# Side-chain changes in a helical minibinder against a Rieske domain protein

The starting design was a 68-residue minibinder that laid its first helix across a loop-rich surface of a Rieske domain-containing protein from Bacteroidota.

Starting binder: DMKRMIDEIILRLYLARIRLQEELEDLEEELKKDPKNKKVKRKIRIVKMKLRIVERMIEFYIRLHENA

Target: MNRREFISTTCFTCIGGTSLSALLTSCGSTKYVNGALETSGISIPLSEFVYEQKGKLLSRQFVVVHHDELEFPIYVYKISENSYSALWMKCTHQGSELNASGDHLYCSSHGSEFDKTGKVTHGPAEKSLRSFPVTTTIDKIIIELKK

Predicted structure:
């Protein structure tokens, strides 16, 4: 299934709820989080990386963080319990908003692709994504926009 | 409340700094390709001045938040 067919099928099937629903459970798998203001940036609870399925606690590998004041979302990837990366979801080619697909980010405008560390894996973009330091506390992470 | 309003201003300043940093990077690359371009040199000076102003404003509002 190529990317264009996947996107079209996903949108159609989500609306219709037909036989393709099983293939499209990943359509709603991306977790979007509304971040809270901190003086140094934006925070989210660590609990946003945890979900329950069939009585088991499972861990998300990434979430997409937004806030009304942010021009672009922030892709936050869990590296380990105490280590997260945060990437500005603005394409370095011409500034389009990126889409997240697992551990990969892509730009639908001209097809630039980036890995989970923000490095370019496919042009025309040539520069890595802007990243932010992440501070982990007992119950939340802070995306440090200050530095 | 007042602290939240200050934090919104600080966030907008962080975002302005990001935009200015990106502009500076582009201008510095342009200058590498044409090192004698006086117009580009002038633009770099202006962007650096704007960055200093934004950074001072960030410091001011962080202190305002601490004292609110």

All structures and verdicts here came from computed predictions of the interface, not from measurements of affinity.

In the middle of that helix, binder Leu11, Tyr14, Leu15 and Ile18 covered a patch including target Leu37, Leu70, Trp88, Phe132 and Leu145. Alongside, binder Arg12 and Arg19 paired with target glutamates, while binder Glu22 and Asp26 met target Lys90, Lys127 and Arg130. Each trial changed the incumbent, meaning the best binder so far.

## Trial 1: Arg12Gln/Gln21Lys

Binder Arg12 formed a salt bridge with target Glu69, and binder Gln21 hydrogen-bonded to target Arg130. The variant was predicted to bind far worse and could not be placed reliably. Losing a charge pair and putting lysine beside arginine were both plausible causes.

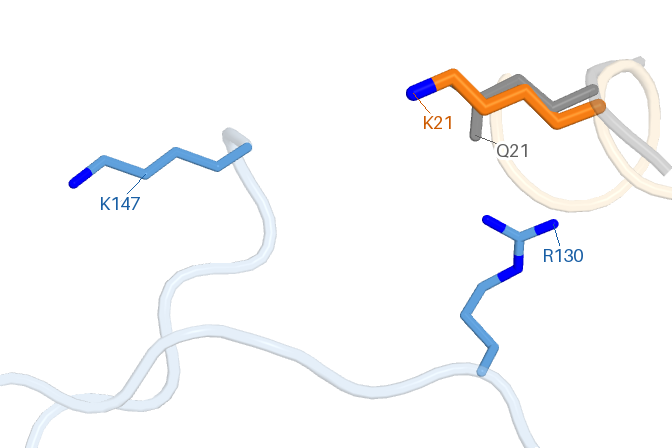
Gln21Lys near target Arg130 and Lys147, with the old side chain gray, the new one orange and target residues blue. In every panel, a dashed line is a polar contact in that particular model; the text goes by what most predictions agree on, which may be fewer bonds.

## Trial 2: Glu8Met/Arg19Gln

Binder Glu8 rested on target Leu37, close to the like charge of target Glu69, while binder Arg19 paired with target Glu71. Predicted binding was about the same, so the starting design stayed. Met8 touched both target Leu37 and Glu69, but Gln19 had no lasting partner. Either both changes mattered little, or relieving repulsion offset the lost bridge.

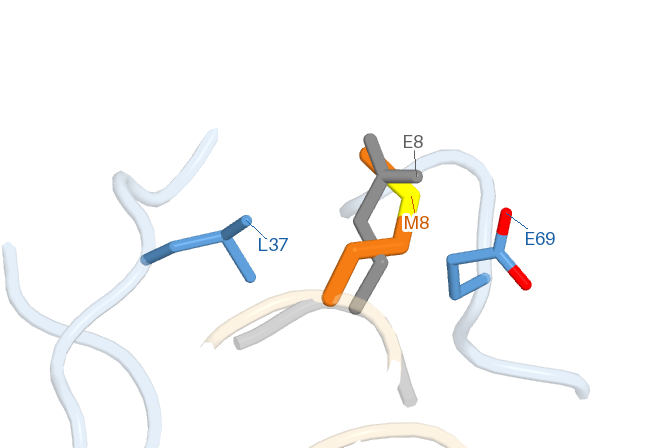
Glu8Met beside target Leu37 and Glu69.

## Trial 3: Leu11Ala

Binder Leu11 nestled among target Leu37, Ile42 and Glu69. Alanine underperformed by a wide margin in silico. Of those partners it reached only Leu37, and binder Tyr14 and Arg17 each lost a hydrogen bond to the target backbone. A methyl group probably left this spot underfilled.

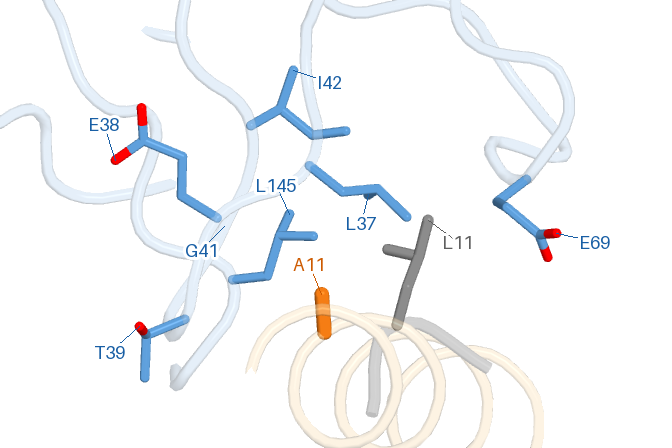
Leu11Ala among target Leu37, Ile42, Glu69 and neighbors.

## Trial 4: Tyr14Asn/Glu25Tyr

Binder Tyr14 hydrogen-bonded to the backbone of target Thr39 and lay against target Ser40, Leu145 and Lys146; binder Glu25 only grazed target Arg130. This pair was predicted to bind much worse. Asn14 kept just the Leu145 and Lys146 contacts, Tyr25 met target Lys127, and nearby salt bridges to target Lys127 and Arg130 disappeared. This trial alone could not apportion the blame.

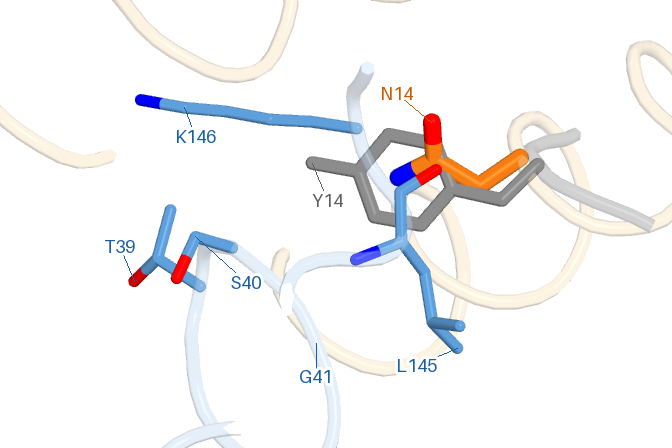
Tyr14Asn with target Thr39, Ser40, Leu145 and Lys146.

## Trial 5: Glu8Asp

This change shortened binder Glu8, which leaned on target Leu37, while keeping its charge. It underperformed in silico. Aspartate hardly reached Leu37. Since the longer methionine had been tolerated in trial 2, reach seemed to matter more here than charge.

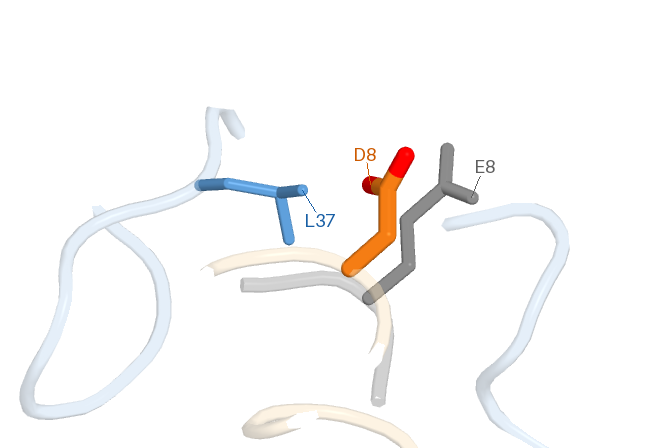
Glu8Asp next to target Leu37.

## Trial 6: Glu29Gln

Binder Glu29 sat at the edge of the interface, just brushing target Lys127. Neutralizing it made no real difference in silico and was not carried forward. Gln29 held no steady contact, but binder Glu25 picked up a salt bridge to that lysine, perhaps compensating.

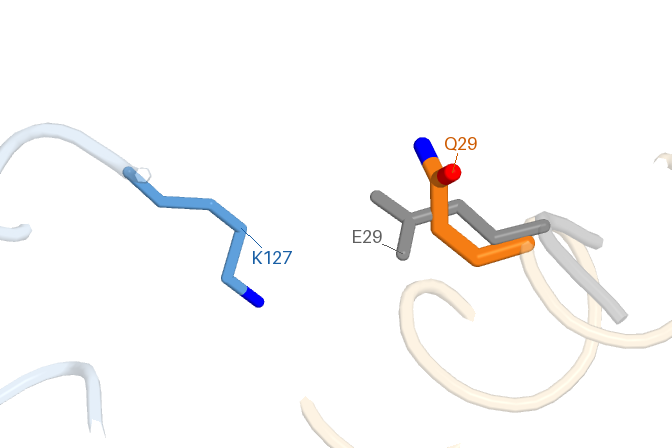
Glu29Gln near target Lys127.

## Trial 7: Tyr14Gln

Glutamine replaced the binder ring that spanned target Thr39, Ser40, Leu145 and Lys146. The variant was predicted to bind far worse, and no convincing binding mode emerged. A flexible amide could offer hydrogen bonds, but apparently could not replace the broad packing surface of tyrosine.

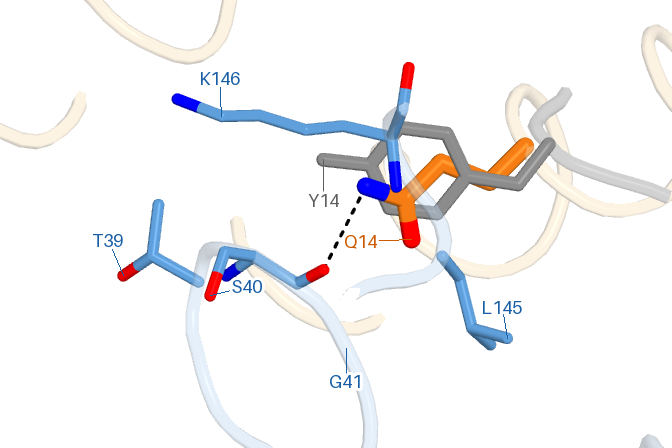
Tyr14Gln amid target Thr39, Ser40, Leu145 and Lys146.

## Trial 8: Tyr14His

Binder Tyr14, with its hydrogen bond to the backbone of target Thr39, became a smaller aromatic residue. Histidine underperformed heavily in silico. It preserved that bond but lost target Ser40, while binder Asp7 let go of target Thr39. The bond alone was evidently insufficient, and tyrosine's size probably mattered too.

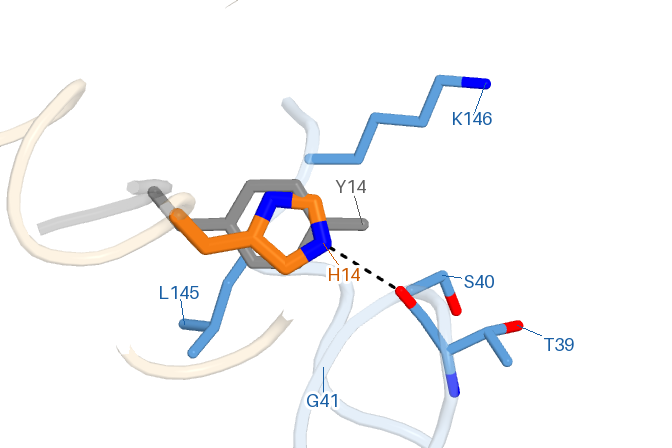
Tyr14His with target Thr39, Ser40, Leu145 and Lys146.

## Trial 9: Glu25Tyr

Binder Glu25, in marginal contact with target Arg130, was now changed alone. The result was roughly level with the incumbent in silico and was not kept. Tyr25 lay against target Lys127, possibly offsetting the bridges lost by binder Glu22 and Asp26. This pointed to Tyr14Asn as the main liability in trial 4.

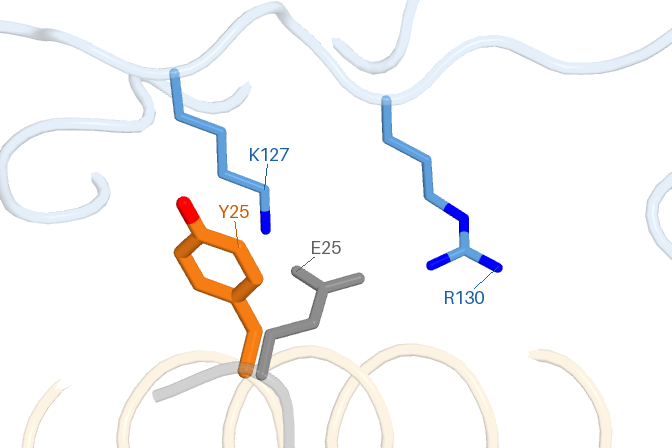
Glu25Tyr beside target Lys127 and Arg130.

## Trial 10: Leu11Ile

Binder Leu11, seated against target Leu37, Ile42 and Glu69, was swapped for its isomer. Isoleucine was predicted to bind worse. It kept target Leu37 but traded the others for target Gly41 and Leu145. Isoleucine branches closer to the backbone, so the site appeared to select for shape as well as hydrophobic bulk.

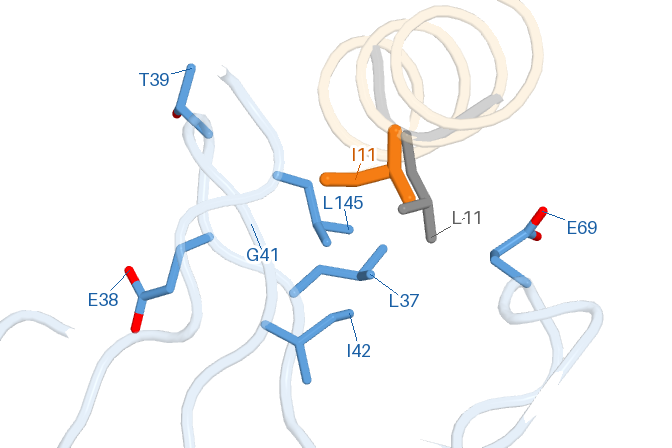
Leu11Ile among target Leu37, Gly41, Ile42, Glu69 and Leu145.

## Trial 11: Asp7Arg/Gln21Glu

Binder Asp7 touched target Leu37 and hydrogen-bonded to target Thr39, while binder Gln21 hydrogen-bonded to target Arg130. Together the changes far outperformed the starting design in silico, giving a new incumbent.

Arg7 bonded to the backbone of target Leu37 and lay against target Leu37 and Glu38. Glu21 formed a salt bridge with target Arg130, which binder Glu22 gave up. Binder Ile10 and Tyr14 also gained packing against target Thr39. Both new charges plausibly suited their surroundings, but neither was tested alone, so the credit belonged to the pair.

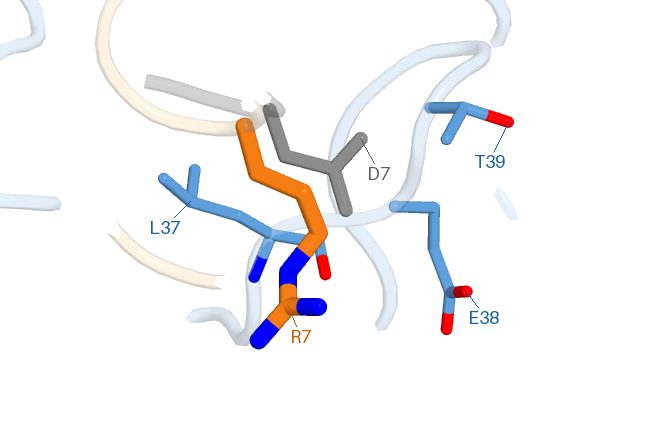
Asp7Arg alongside target Leu37, Glu38 and Thr39.

## Trial 12: Leu15Tyr

Binder Leu15 sat on target Leu70 and Trp88. Tyrosine underperformed the new incumbent in silico. It retained both partners and hydrogen-bonded to target Glu71, but binder Arg19 lost its bridge to that glutamate. Accommodating a larger, more polar side chain may have cost more than the added contacts returned.

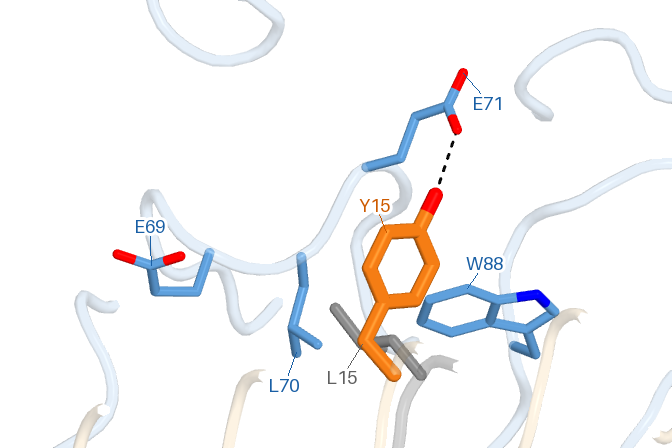
Leu15Tyr with target Leu70, Glu71 and Trp88.

## Trial 13: Ile18Gln/Glu21Arg

Binder Ile18 packed against target Arg130 and Phe132, and binder Glu21 paired with the same arginine. The variant was predicted to bind much worse, leaving its placement uncertain. A polar group on a hydrophobic patch, a positive charge facing arginine, or both could have been responsible.

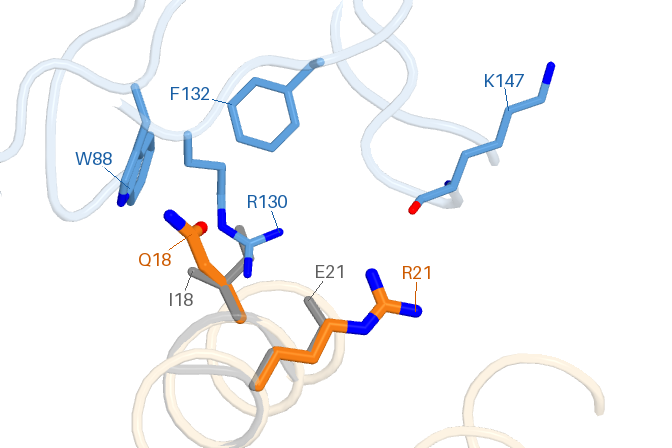
Ile18Gln/Glu21Arg laid onto the incumbent's pose, near target Trp88, Arg130 and Phe132.

## Trial 14: Glu25Asp

In the incumbent, binder Glu25 had no persistent target partner. Shortening it left predicted binding essentially unchanged, and the incumbent stood. Asp25 had no partner either, consistent with a tolerant position outside the core.

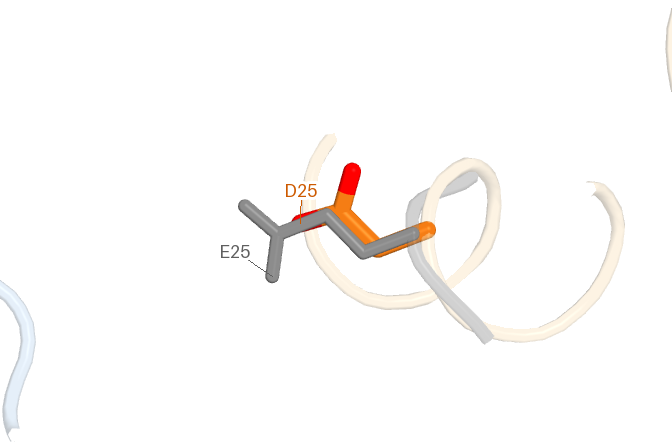
Glu25Asp, with no target residue close enough to draw.

## Trial 15: Ile62Lys

Ile62, on the binder's second helix, touched target Lys146. Lysine was predicted to bind better and joined Asp7Arg/Gln21Glu in the incumbent. It lay against target Thr39 instead, while binder Tyr14 and Arg17 lost their contacts with target Lys146. A flexible polar side chain may have suited this rim, but the contacts did not clearly explain the gain.

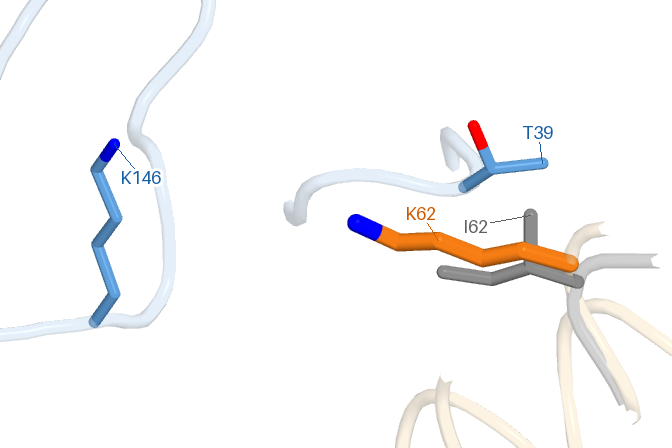
Ile62Lys with target Thr39 and Lys146.

## Trial 16: Ile18Leu/Glu21Pro

Binder Ile18 now covered target Trp88, Arg130 and Phe132, with binder Glu21 still bridging to that arginine. The double change underperformed severely in silico and yielded no dependable complex. Proline removed the charge and probably disturbed the helix, since it lacks a backbone hydrogen-bond donor. Leucine's share remained unknown.

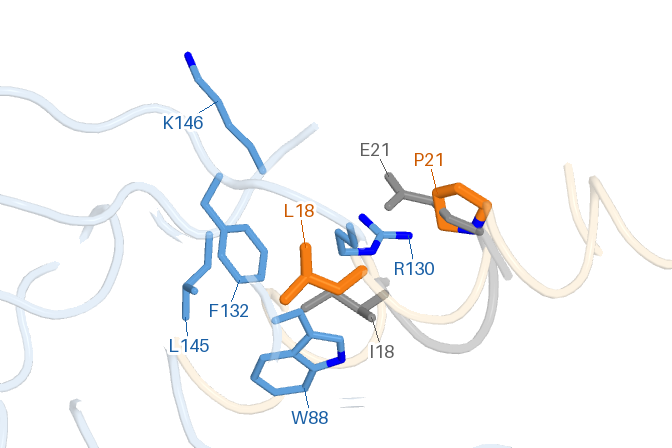
Ile18Leu/Glu21Pro overlaid on the incumbent's pose, by target Trp88, Arg130 and Phe132.

## Trial 17: Arg17Tyr

Binder Arg17 donated a hydrogen bond to the backbone of target Leu145. With tyrosine there, the design was predicted to bind worse. The ring found no stable contact, suggesting that arginine's long, flexible reach was what made that bond possible.

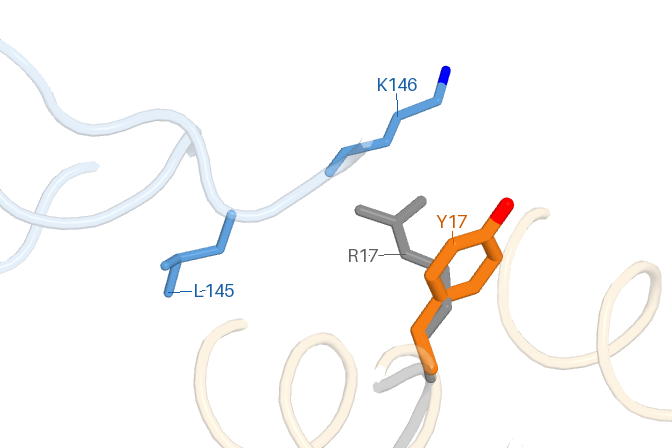
Arg17Tyr near target Leu145 and Lys146.

## Trial 18: Tyr14Gln/Arg19Leu

Binder Tyr14 engaged target Thr39, Ser40 and Leu145, and binder Arg19 paired with target Glu71. In silico, the variant greatly underperformed the incumbent and had no trustworthy docked position. Tyr14Gln alone had done the same to the starting design, so it was probably sufficient here.

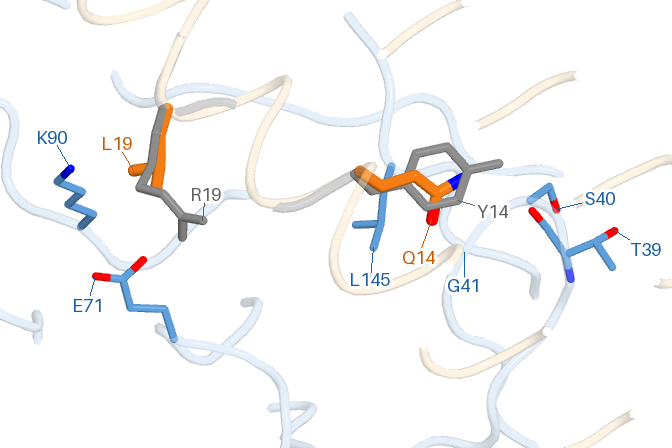
Tyr14Gln/Arg19Leu laid onto the incumbent's pose, with target Thr39, Ser40, Glu71 and Leu145.

## Trial 19: Arg12Gln/Glu22Thr

Binder Arg12 and Glu22 formed salt bridges with target Glu69 and Lys90, respectively. Replacing both gave a design predicted to bind far worse, with no well-defined placement. Two separated charge pairs may have helped hold the helix in register. Arg12Gln had also featured in trial 1, but was never isolated.

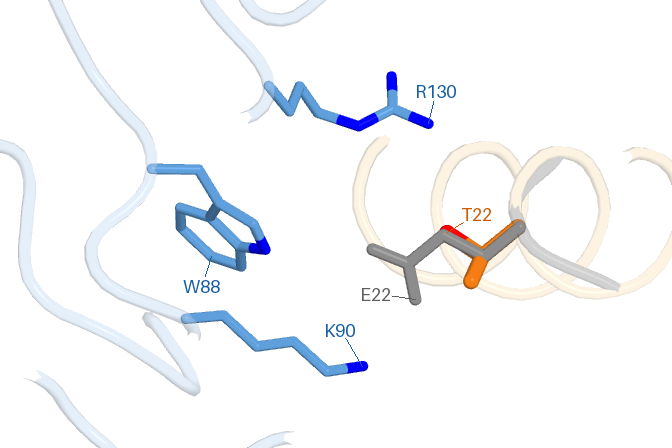
Glu22Thr superimposed on the incumbent's pose, near target Trp88, Lys90 and Arg130.

## The final design: Asp7Arg/Gln21Glu/Ile62Lys

The best design was the incumbent from trial 15. It had a confidently modelled interface and was predicted to bind far better than the start.

Final binder: DMKRMIREIILRLYLARIRLEEELEDLEEELKKDPKNKKVKRKIRIVKMKLRIVERMIEFYKRLHENA

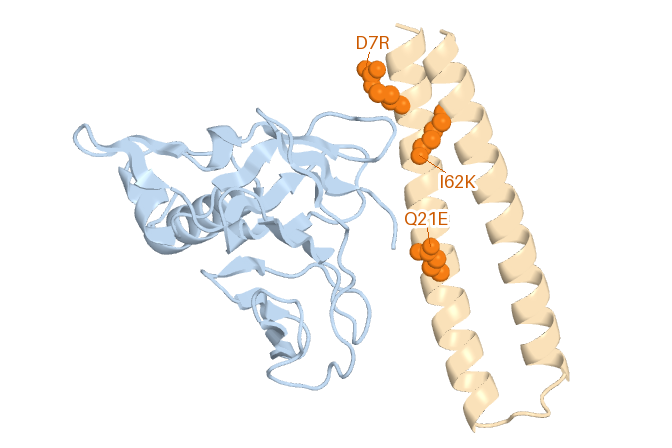
The final complex, with the target pale blue, the binder pale orange and the changed side chains as orange spheres.

## What this target wanted from a binder

The predictions favored a closely fitted core on the binder's first helix: tyrosine at 14 spanning target Thr39 and Leu145, leucine at 11 against target Leu37, and leucine at 15 over target Leu70 and Trp88. Binder Ile18 completed that core near target Phe132, although it was only ever changed together with position 21.

Around the core, they favored complementary charges, with binder Arg12 facing target Glu69, and binder Glu21 and Glu22 facing target Arg130 and Lys90. That evidence came from paired changes, as did the case for binder Arg7, which, like Arg17, reached the target backbone. A long side chain at binder position 8 and lysine at 62 were also preferred, while 25 and 29 tolerated what was tried.

The predictions argued against shrinking binder Tyr14, shrinking or reshaping Leu11, and putting tyrosine at 15 or 17. Less directly, they warned against a positive charge or proline at binder position 21, and against removing the salt bridges at 12 and 22 together.